# Editing a minibinder for a Collinsella PTS EIIB type-4 domain protein

The target is a PTS EIIB type-4 domain-containing protein from Collinsella.

Target sequence: MAQPKILLTRIDDRFIYGQDVELWNEAVGSNLVLIVNDEIAADSRQWAPMRVAAPEGVWTRFFSVQKAIDIIHTATPRQLILIMVASPSDALALVKGGVPIAKISIGHMQAGEGKRSATPAVAVDDTDIAAFKELQKLGIELEIRYLPSFAPDSIGNLFN

Starting binder, 63 residues: MSEKQKEIVKIIEDAIYSLAGIVERLQDGSLGEPKTKEGRETAYAAKRAMKKLFELEDKVEAL

Predicted structure:
Amino acid sequence: MAQPKILLTRIDDRFIYGQDVELWNEAVGSNLVLIVNDEIAADSRQWAPMRVAAPEGVWTRFFSVQKAIDIIHTATPRQLILIMVASPSDALALVKGGVPIAKISIGHMQAGEGKRSATPAVAVDDTDIAAFKELQKLGIELEIRYLPSFAPDSIGNLFN
Amino acid sequence: MSEKQKEIVKIIEDAIYSLAGIVERLQDGSLGEPKTKEGRETAYAAKRAMKKLFELEDKVEAL
Repeated sequence: MAQPKILLTRIDDRFIYGQDVELWNEAVGSNLVLIVNDEIAADSRQWAPMRVAAPEGVWTRFFSVQKAIDIIHTATPRQLILIMVASPSDALALVKGGVPIAKISIGHMQAGEGKRSATPAVAVDDTDIAAFKELQKLGIELEIRYLPSFAPDSIGNLFN
Repeated sequence: MSEKQKEIVKIIEDAIYSLAGIVERLQDGSLGEPKTKEGRETAYAAKRAMKKLFELEDKVEAL
């Protein structure tokens, strides 16, 4: 069986509310956005506004991390997938669960107590850094890129 | 918001969630899009209706 066509996995804790999903779908050619987050998957009240925000021709699904792991093997060749997660820990869980992710784009990670700003849009704590290091050890390519038209920021910013 | 505005918003939200349930049923059994052309067209129509209802809700809340 052919592997799922996961064109991009993106860490962006704003998900569809960051207003950049349409640009990313267009840039990579995705037609299916998997929003993978245990809290959102458990709260169907959050789904309708996110569905409406997606452009026509792009479908959305809302899965827990475990459900995404369980269902990804059912993808057809016509399903061109963009995965969105809120954190590197959730991305790591998907990779460890066997989801065939090759590259992760880091777009937005909210600032907060205990977090250091790696870029204006990306703040990290020790847990985030540990997850990024594990992802690199597993051979996953990381890039920091806010919009498809931007040059990537240095990945070293995550670790300093 | 007035009590009348709150009542109208609840009706709008009930309609939104009814349409959302239709889309959920149409996507059931598939990772992504509904399986049939008719199902996909119905889901798009429901999404367009939901968009209009969210816009109406915003207008009512702004009164």

Every structure and every effect on binding described here was computed by a prediction model; none was measured in a laboratory.

## E33D

The E33D candidate was predicted to bind the target far less tightly than the parent, meaning the best design so far, which here was the starting design. Glu33 sits in the loop between the binder's two helices. In the parent it lay against the target's Trp59 and hydrogen-bonded to the target's Gln79. With Asp33, the model settled on no pose it trusted. Asp keeps the negative charge but is one carbon shorter, so reach probably matters here. Glu33 stayed.

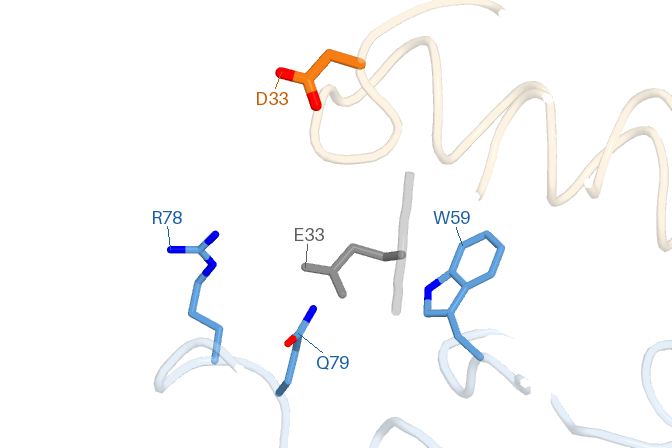
E33D, with the old side chain in gray, the new one in orange and the target's Trp59, Arg78 and Gln79 in blue; the variant is laid onto the earlier pose. These views use one predicted model apiece and draw its polar contacts as dashes; the discussion ignores those that don't recur across predictions.

## L31M

Binding-wise, the L31M candidate was predicted to be essentially unchanged. Leu31, also in the loop, packed on the target's Leu32, Phe63, Ile71, Ala75 and Gln79, and its backbone hydrogen-bonded to the target's Arg61. Met31 gave up Leu32 and that hydrogen bond but picked up the target's Leu34 and Ile72. Elsewhere, the binder's Gln27 lost its packing on the target's Trp59. Met is also hydrophobic and similar in bulk, which may be why gains and losses roughly balanced. The parent kept Leu31.

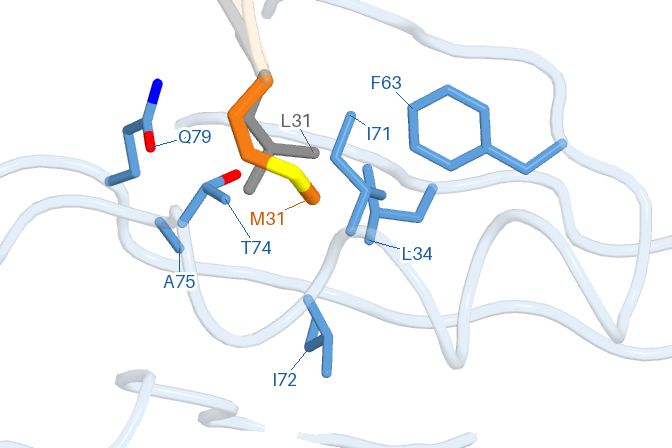
L31M beside the target's Leu34, Phe63, Ile71, Ile72, Thr74, Ala75 and Gln79.

## L31Y

With L31Y in the binder, the complex was expected to be far less stable. The edit put a large aromatic side chain where Leu31 had packed among the target's Leu32, Phe63, Ile71, Ala75 and Gln79. No reliable pose came out, so there are no new contacts to read. Tyr is bulkier than Leu and carries a polar hydroxyl, and this mostly hydrophobic patch may have no good place for either. Leu31 remained in the parent.

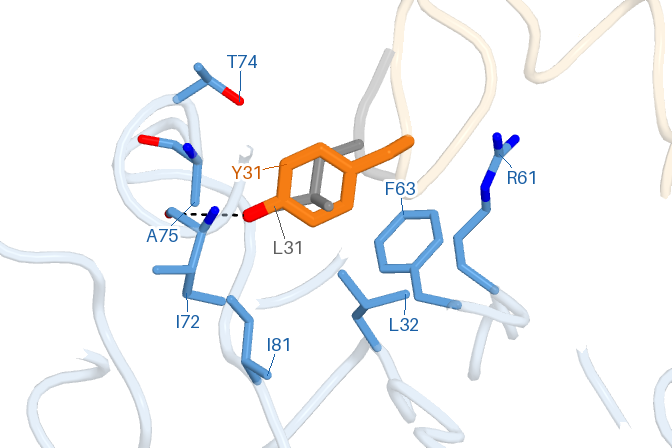
L31Y beside the target's Leu32, Arg61, Phe63, Ile72, Thr74, Ala75 and Ile81.

## L31I

So here's the deal with L31I: it was predicted to bind the target better than the parent. Ile31 packed on the target's Leu34, Phe63, Ile71, Ile72 and Ala75. It no longer touched the target's Leu32 or Gln79, and the backbone hydrogen bond to the target's Arg61 was gone. Leu and Ile are equally hydrophobic in broad terms and equal in size, so the difference may lie in Ile's branching closer to the backbone. The contacts alone don't settle it. Ile31 was carried forward into the parent.

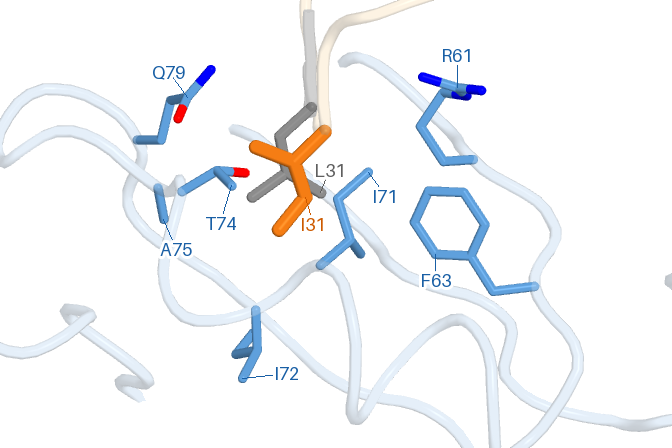
L31I beside the target's Arg61, Phe63, Ile71, Ile72, Thr74, Ala75 and Gln79.

## E33G

When it came to E33G, predicted binding got much worse. In the new parent, Glu33 packed on the target's Trp59 and Gln79 and hydrogen-bonded to Gln79. Glycine has no side chain to do any of that, and the model offered no pose worth trusting. Losing those contacts is the likeliest reason, though glycine also makes a loop more flexible, which could have added to the damage. Glu33 stayed.

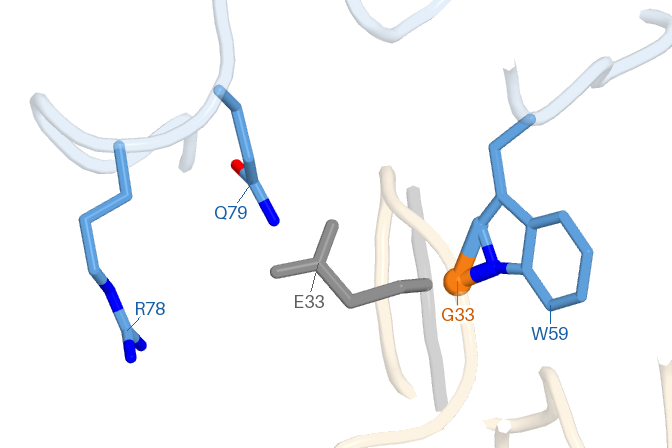
E33G beside the target's Trp59, Arg78 and Gln79.

## E33R

It seems that the E33R candidate would bind the target far less strongly than the parent, according to the model. This edit swapped Glu33's negative charge for a positive one on a longer side chain. The parent's packing on the target's Trp59 and Gln79, and the hydrogen bond to Gln79, had no dependable replacement, because no pose was convincing. Arg has length to spare, so reach alone can't be the whole requirement; charge or bulk probably counts too. The parent kept Glu33.

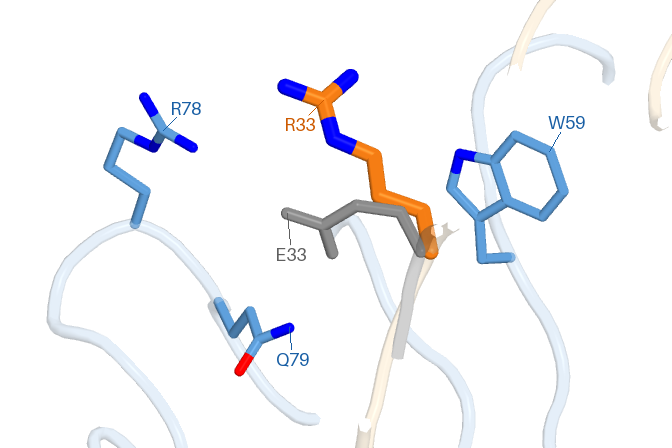
E33R beside the target's Trp59, Arg78 and Gln79.

## G21S

The G21S candidate was predicted to bind the target about as tightly as the parent. Residue 21 is in the binder's first helix, and neither Gly21 nor Ser21 made a lasting contact with the target. Ser adds only a small polar group, and away from the interface that probably has little to act on. The edit was not carried forward.

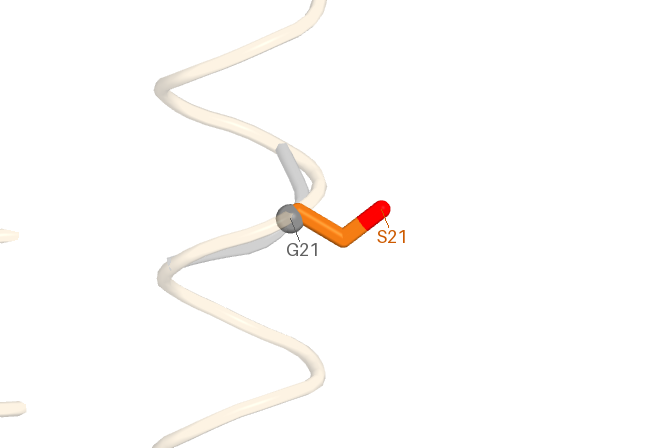
G21S, where no target residue lies close enough to be drawn.

## Q27T

Binding-wise, the Q27T candidate was predicted to be impaired. Gln27, in the first helix, did several jobs in the parent. Its side chain hydrogen-bonded to the target's Arg51 and to the backbone of the target's Thr60, its own backbone hydrogen-bonded to the target's Arg61, and it packed on the target's Trp59 and Arg61. Thr27 kept only the packing on Trp59. The binder's Arg40 also lost its contact with Trp59. Thr is shorter and lacks Gln's amide, so it probably can't replace those polar links. Gln27 stayed.

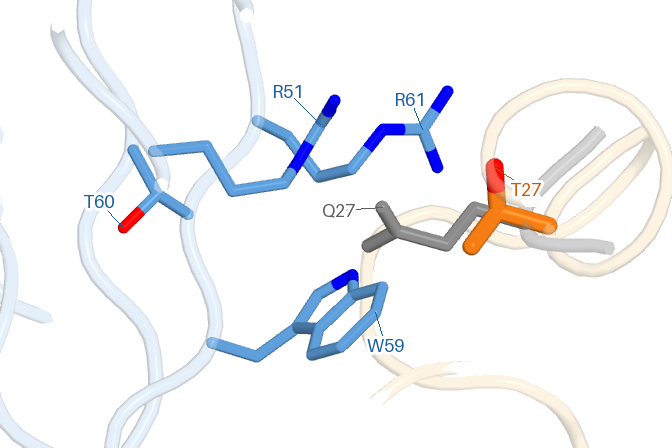
Q27T beside the target's Arg51, Trp59, Thr60 and Arg61.

## I31S

With I31S in the binder, the complex was predicted to be far less stable. Ile31 had been packing on the target's Leu34, Phe63, Ile71, Ile72 and Ala75, all hydrophobic. Ser31 is small and polar, and the model found no pose it could stand behind. The likely problem is that Ser can neither fill the space nor offer the greasy surface these neighbors favor. The parent kept Ile31.

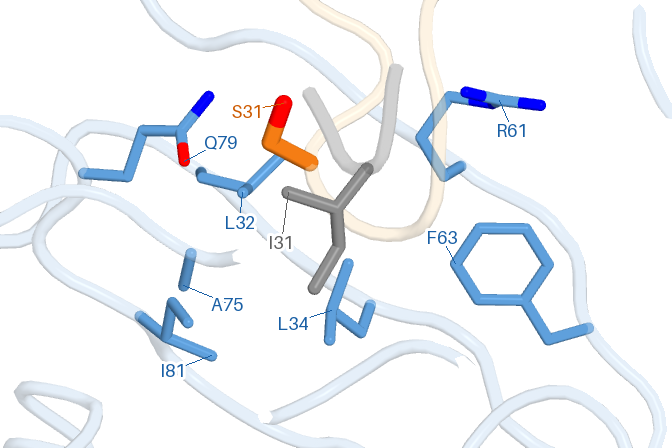
I31S beside the target's Leu32, Leu34, Arg61, Phe63, Ala75, Gln79 and Ile81, with the variant laid onto the earlier pose.

## F54L

So here's the deal with F54L: it was predicted to bind the target much worse. The contacts don't make that obvious. Phe54, in the second helix, packed on the target's Ala48, Pro49 and Val52, and Leu54 packed on the same three. Elsewhere, the binder's Glu24 gained a salt bridge with the target's Arg61, while the binder's Tyr44 lost its packing on the target's Gly57. Leu is smaller and has no aromatic ring, so it may cover this patch less well, but that is a guess the contact list can't confirm. Phe54 stayed.

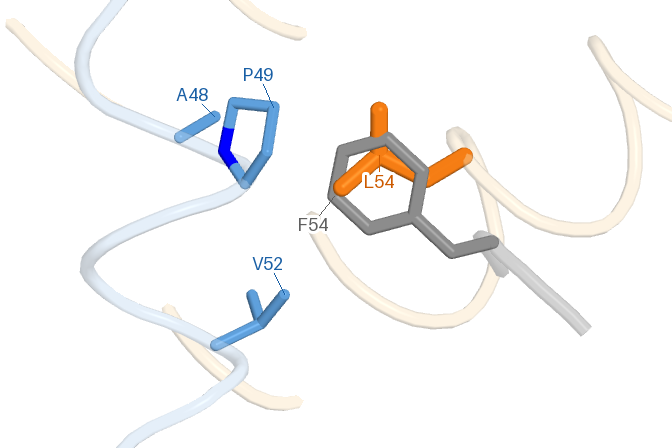
F54L beside the target's Ala48, Pro49 and Val52.

## G32R

When it came to G32R, predicted binding got much worse. The binder's Gly32, in the loop, came only slightly into contact with the target's Leu32, Arg61 and Gln79. Arg32 would put a long, positively charged side chain at that spot, and the model returned no pose with any confidence. The loop probably sits too close to the target to take that bulk, and the target's own Arg61 would be an unfriendly neighbor for another positive charge. Gly32 remained.

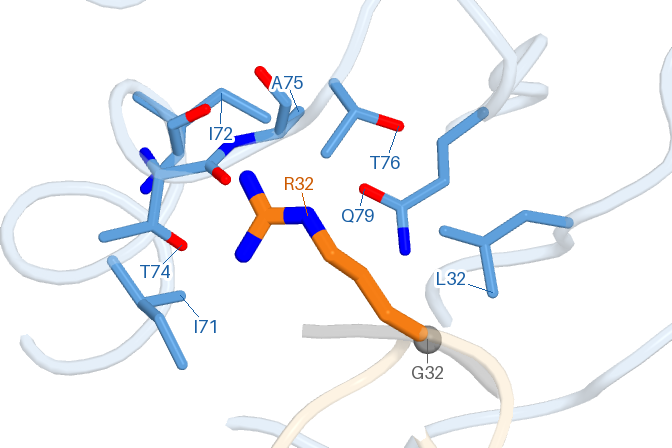
G32R beside the target's Leu32, Ile71, Ile72, Thr74, Ala75, Thr76 and Gln79, with the variant laid onto the earlier pose.

## Y44N

It seems that the Y44N candidate would bind the target more strongly than the parent, by the model's reckoning. Tyr44, in the second helix, packed on the target's Gly57 and Trp59 and hydrogen-bonded to Trp59. Asn44 kept only the packing on Trp59, while the binder's Met50 gained a contact with the target's Ala48. On paper that is a net loss at position 44, so the contacts don't explain the gain. One possibility is that a smaller side chain lets the surroundings settle better. Asn44 joined Ile31 in the parent.

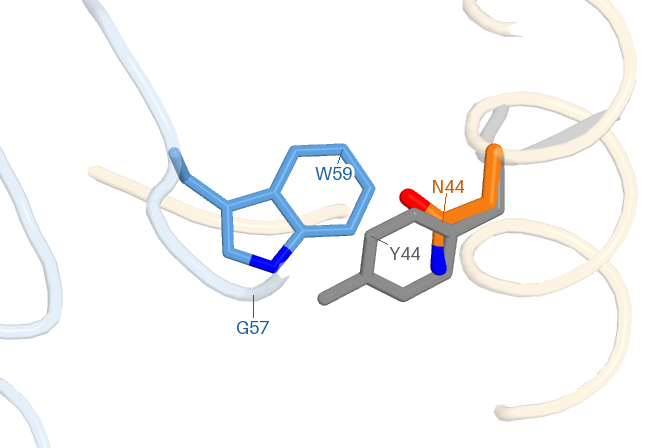
Y44N beside the target's Gly57 and Trp59.

## A45R

The A45R candidate was predicted to bind the target about as tightly as the parent. Residue 45 is in the second helix, and neither Ala45 nor Arg45 held a steady contact with the target. A salt bridge did appear between the binder's Arg48 and the target's Glu56, but it brought no clear predicted benefit. A long, charged side chain seems to be tolerated here, probably because it isn't pressed against the target. The edit was not kept.

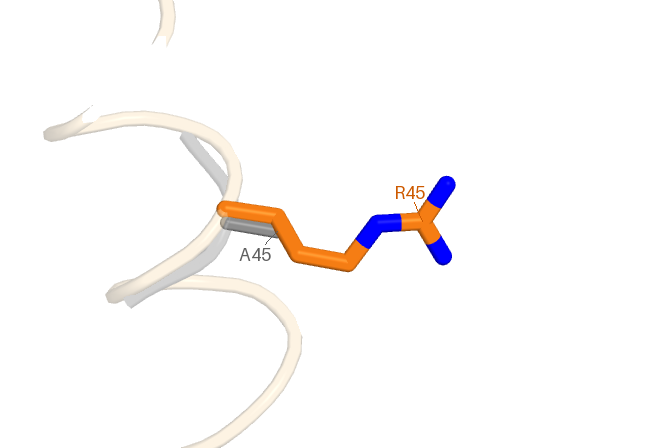
A45R, where no target residue lies close enough to be drawn.

## M50K

Binding-wise, the M50K candidate was predicted to be badly impaired. Met50, in the second helix, packed on the target's Ala48 and Val52. Lys50 has similar length but ends in a positive charge, and no trustworthy pose emerged. Two small hydrophobic residues give that charge nothing to pair with, which is the probable reason for the drop. Met50 stayed.

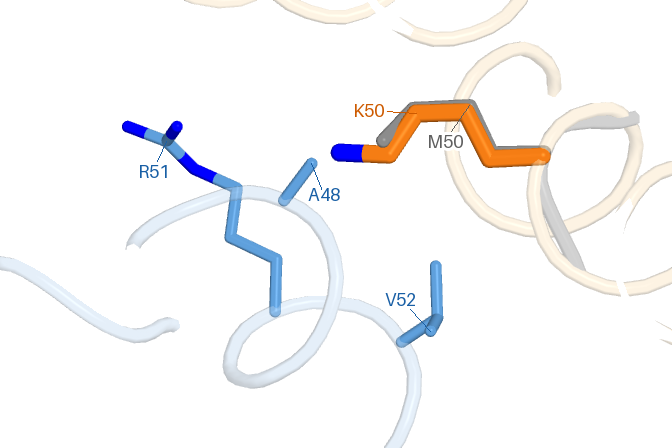
M50K beside the target's Ala48, Arg51 and Val52, with the variant laid onto the earlier pose.

## A20D

With A20D in the binder, the complex was predicted to be more stable. Ala20, in the first helix, had only grazed the target's Ala48. Asp20 packed on Ala48 and formed a salt bridge with the target's Arg51. The binder's Arg48 also paired with the target's Glu56. Placing a negative charge near the positive Arg51 is a plausible source of the gain. Asp20 was carried forward, alongside Ile31 and Asn44.

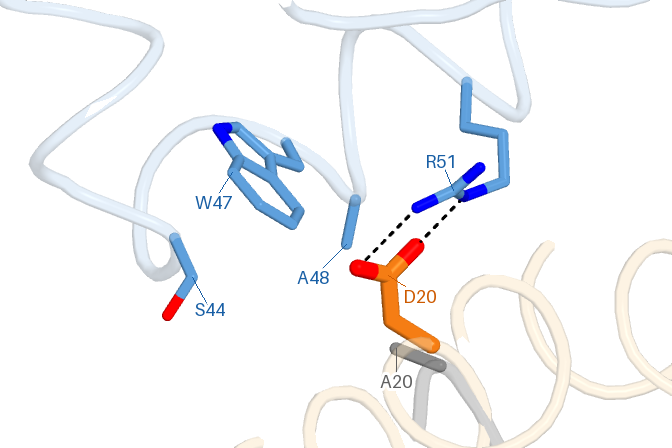
A20D beside the target's Ser44, Trp47, Ala48 and Arg51.

## D28E

So here's the deal with D28E: it was predicted to bind the target about the same. Asp28, where the first helix gives way to the loop, had only a glancing contact with the target's Arg61, and Glu28 had no steady contact at all. The binder's Tyr17 gained packing on the target's Arg45. The edit preserves the charge, and little depended on this side chain to begin with, which probably accounts for the flat result. Asp28 stayed.

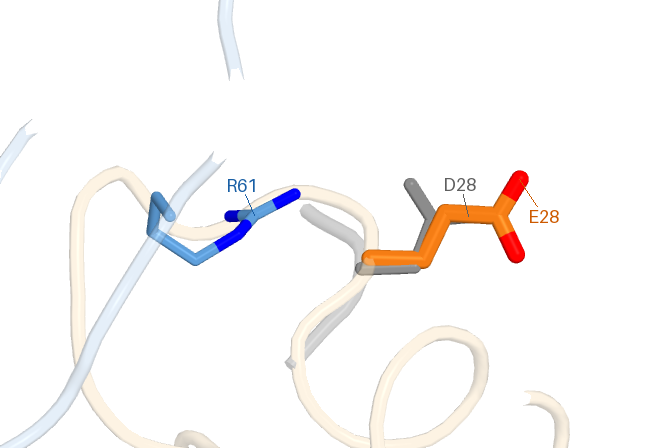
D28E beside the target's Arg61.

## I31E

When it came to I31E, predicted binding got much worse. Ile31 had been packing on the target's Leu32, Leu34, Phe63, Ile71, Ile72 and Ala75. Glu31 lost all of that and kept only a backbone hydrogen bond to the target's Gln79. Other binder contacts went too: Tyr17 with the target's Ala48, Glu33's hydrogen bond with Gln79, and Lys47 with Trp59. A negative charge is a poor match for a hydrophobic pocket, which likely explains the loss. Ile31 stayed.

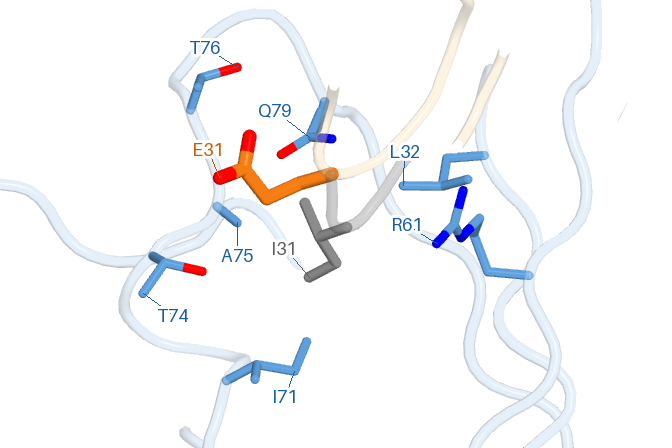
I31E beside the target's Leu32, Arg61, Ile71, Thr74, Ala75, Thr76 and Gln79.

## S30G

It seems that the S30G candidate would bind the target about as strongly as the parent, according to the model. Ser30, in the loop, met the target through a backbone hydrogen bond to Arg61, and Gly30 made the same bond. The binder's Tyr17 also gained packing on the target's Arg45. Since the backbone does the work at position 30, removing the side chain probably costs little. Ser30 was retained.

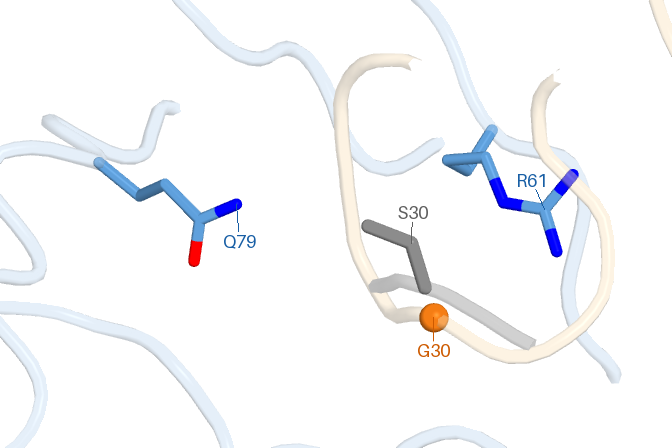
S30G beside the target's Arg61 and Gln79.

## The resulting design

The best design overall is the starting binder with A20D/L31I/Y44N. It was predicted to bind far better than the starting design, and the model was confident in its interface.

Final binder: MSEKQKEIVKIIEDAIYSLDGIVERLQDGSIGEPKTKEGRETANAAKRAMKKLFELEDKVEAL

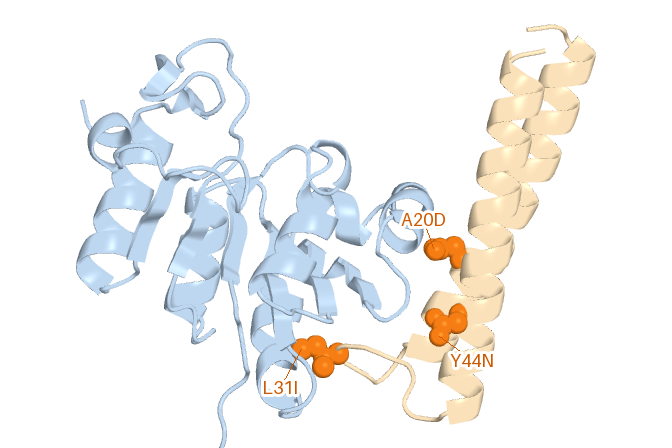
The whole final complex, with the target in pale blue, the binder in pale orange and the side chains that differ from the start as orange spheres.

## What this target wants from a binder

The predictions favor a binder whose loop plugs into a hydrophobic pocket, formed by the target's Leu32, Leu34, Phe63, Ile71, Ile72 and Ala75. Position 31 fills it and wants a medium-sized aliphatic side chain. Ile was favored over Leu, and Met matched Leu, while Tyr, Ser and Glu all fared far worse. Next door, Gly32 is best left alone, at least where a large charged residue is the alternative.

Position 33 wants Glu. Asp, Gly and Arg were each predicted to be far worse, which suggests that both length and chemistry matter beside the target's Trp59 and Gln79. Position 27 favors Gln, whose polar links to Arg51 and Thr60 were lost with Thr.

On the second helix, position 50 favors Met over Lys against the target's Ala48 and Val52. Position 54 favors Phe over Leu, though the contacts don't show why. Position 44 favors Asn over Tyr, also without a clear explanation, so it's a warning against assuming that more contacts mean better binding.

The target's Arg51 rewards a nearby negative charge, as Asp20 suggests. In the final model, the binder's Glu24 pairs with both Arg51 and Arg61, though no edit tested it. Positions 21, 28, 30 and 45 tolerated the single edits tried there, so they look like places with freedom to change rather than places to seek affinity.

What to avoid, then, is polarity or excess bulk in the pocket, a shortened or reversed charge at position 33, and a positive charge at position 50.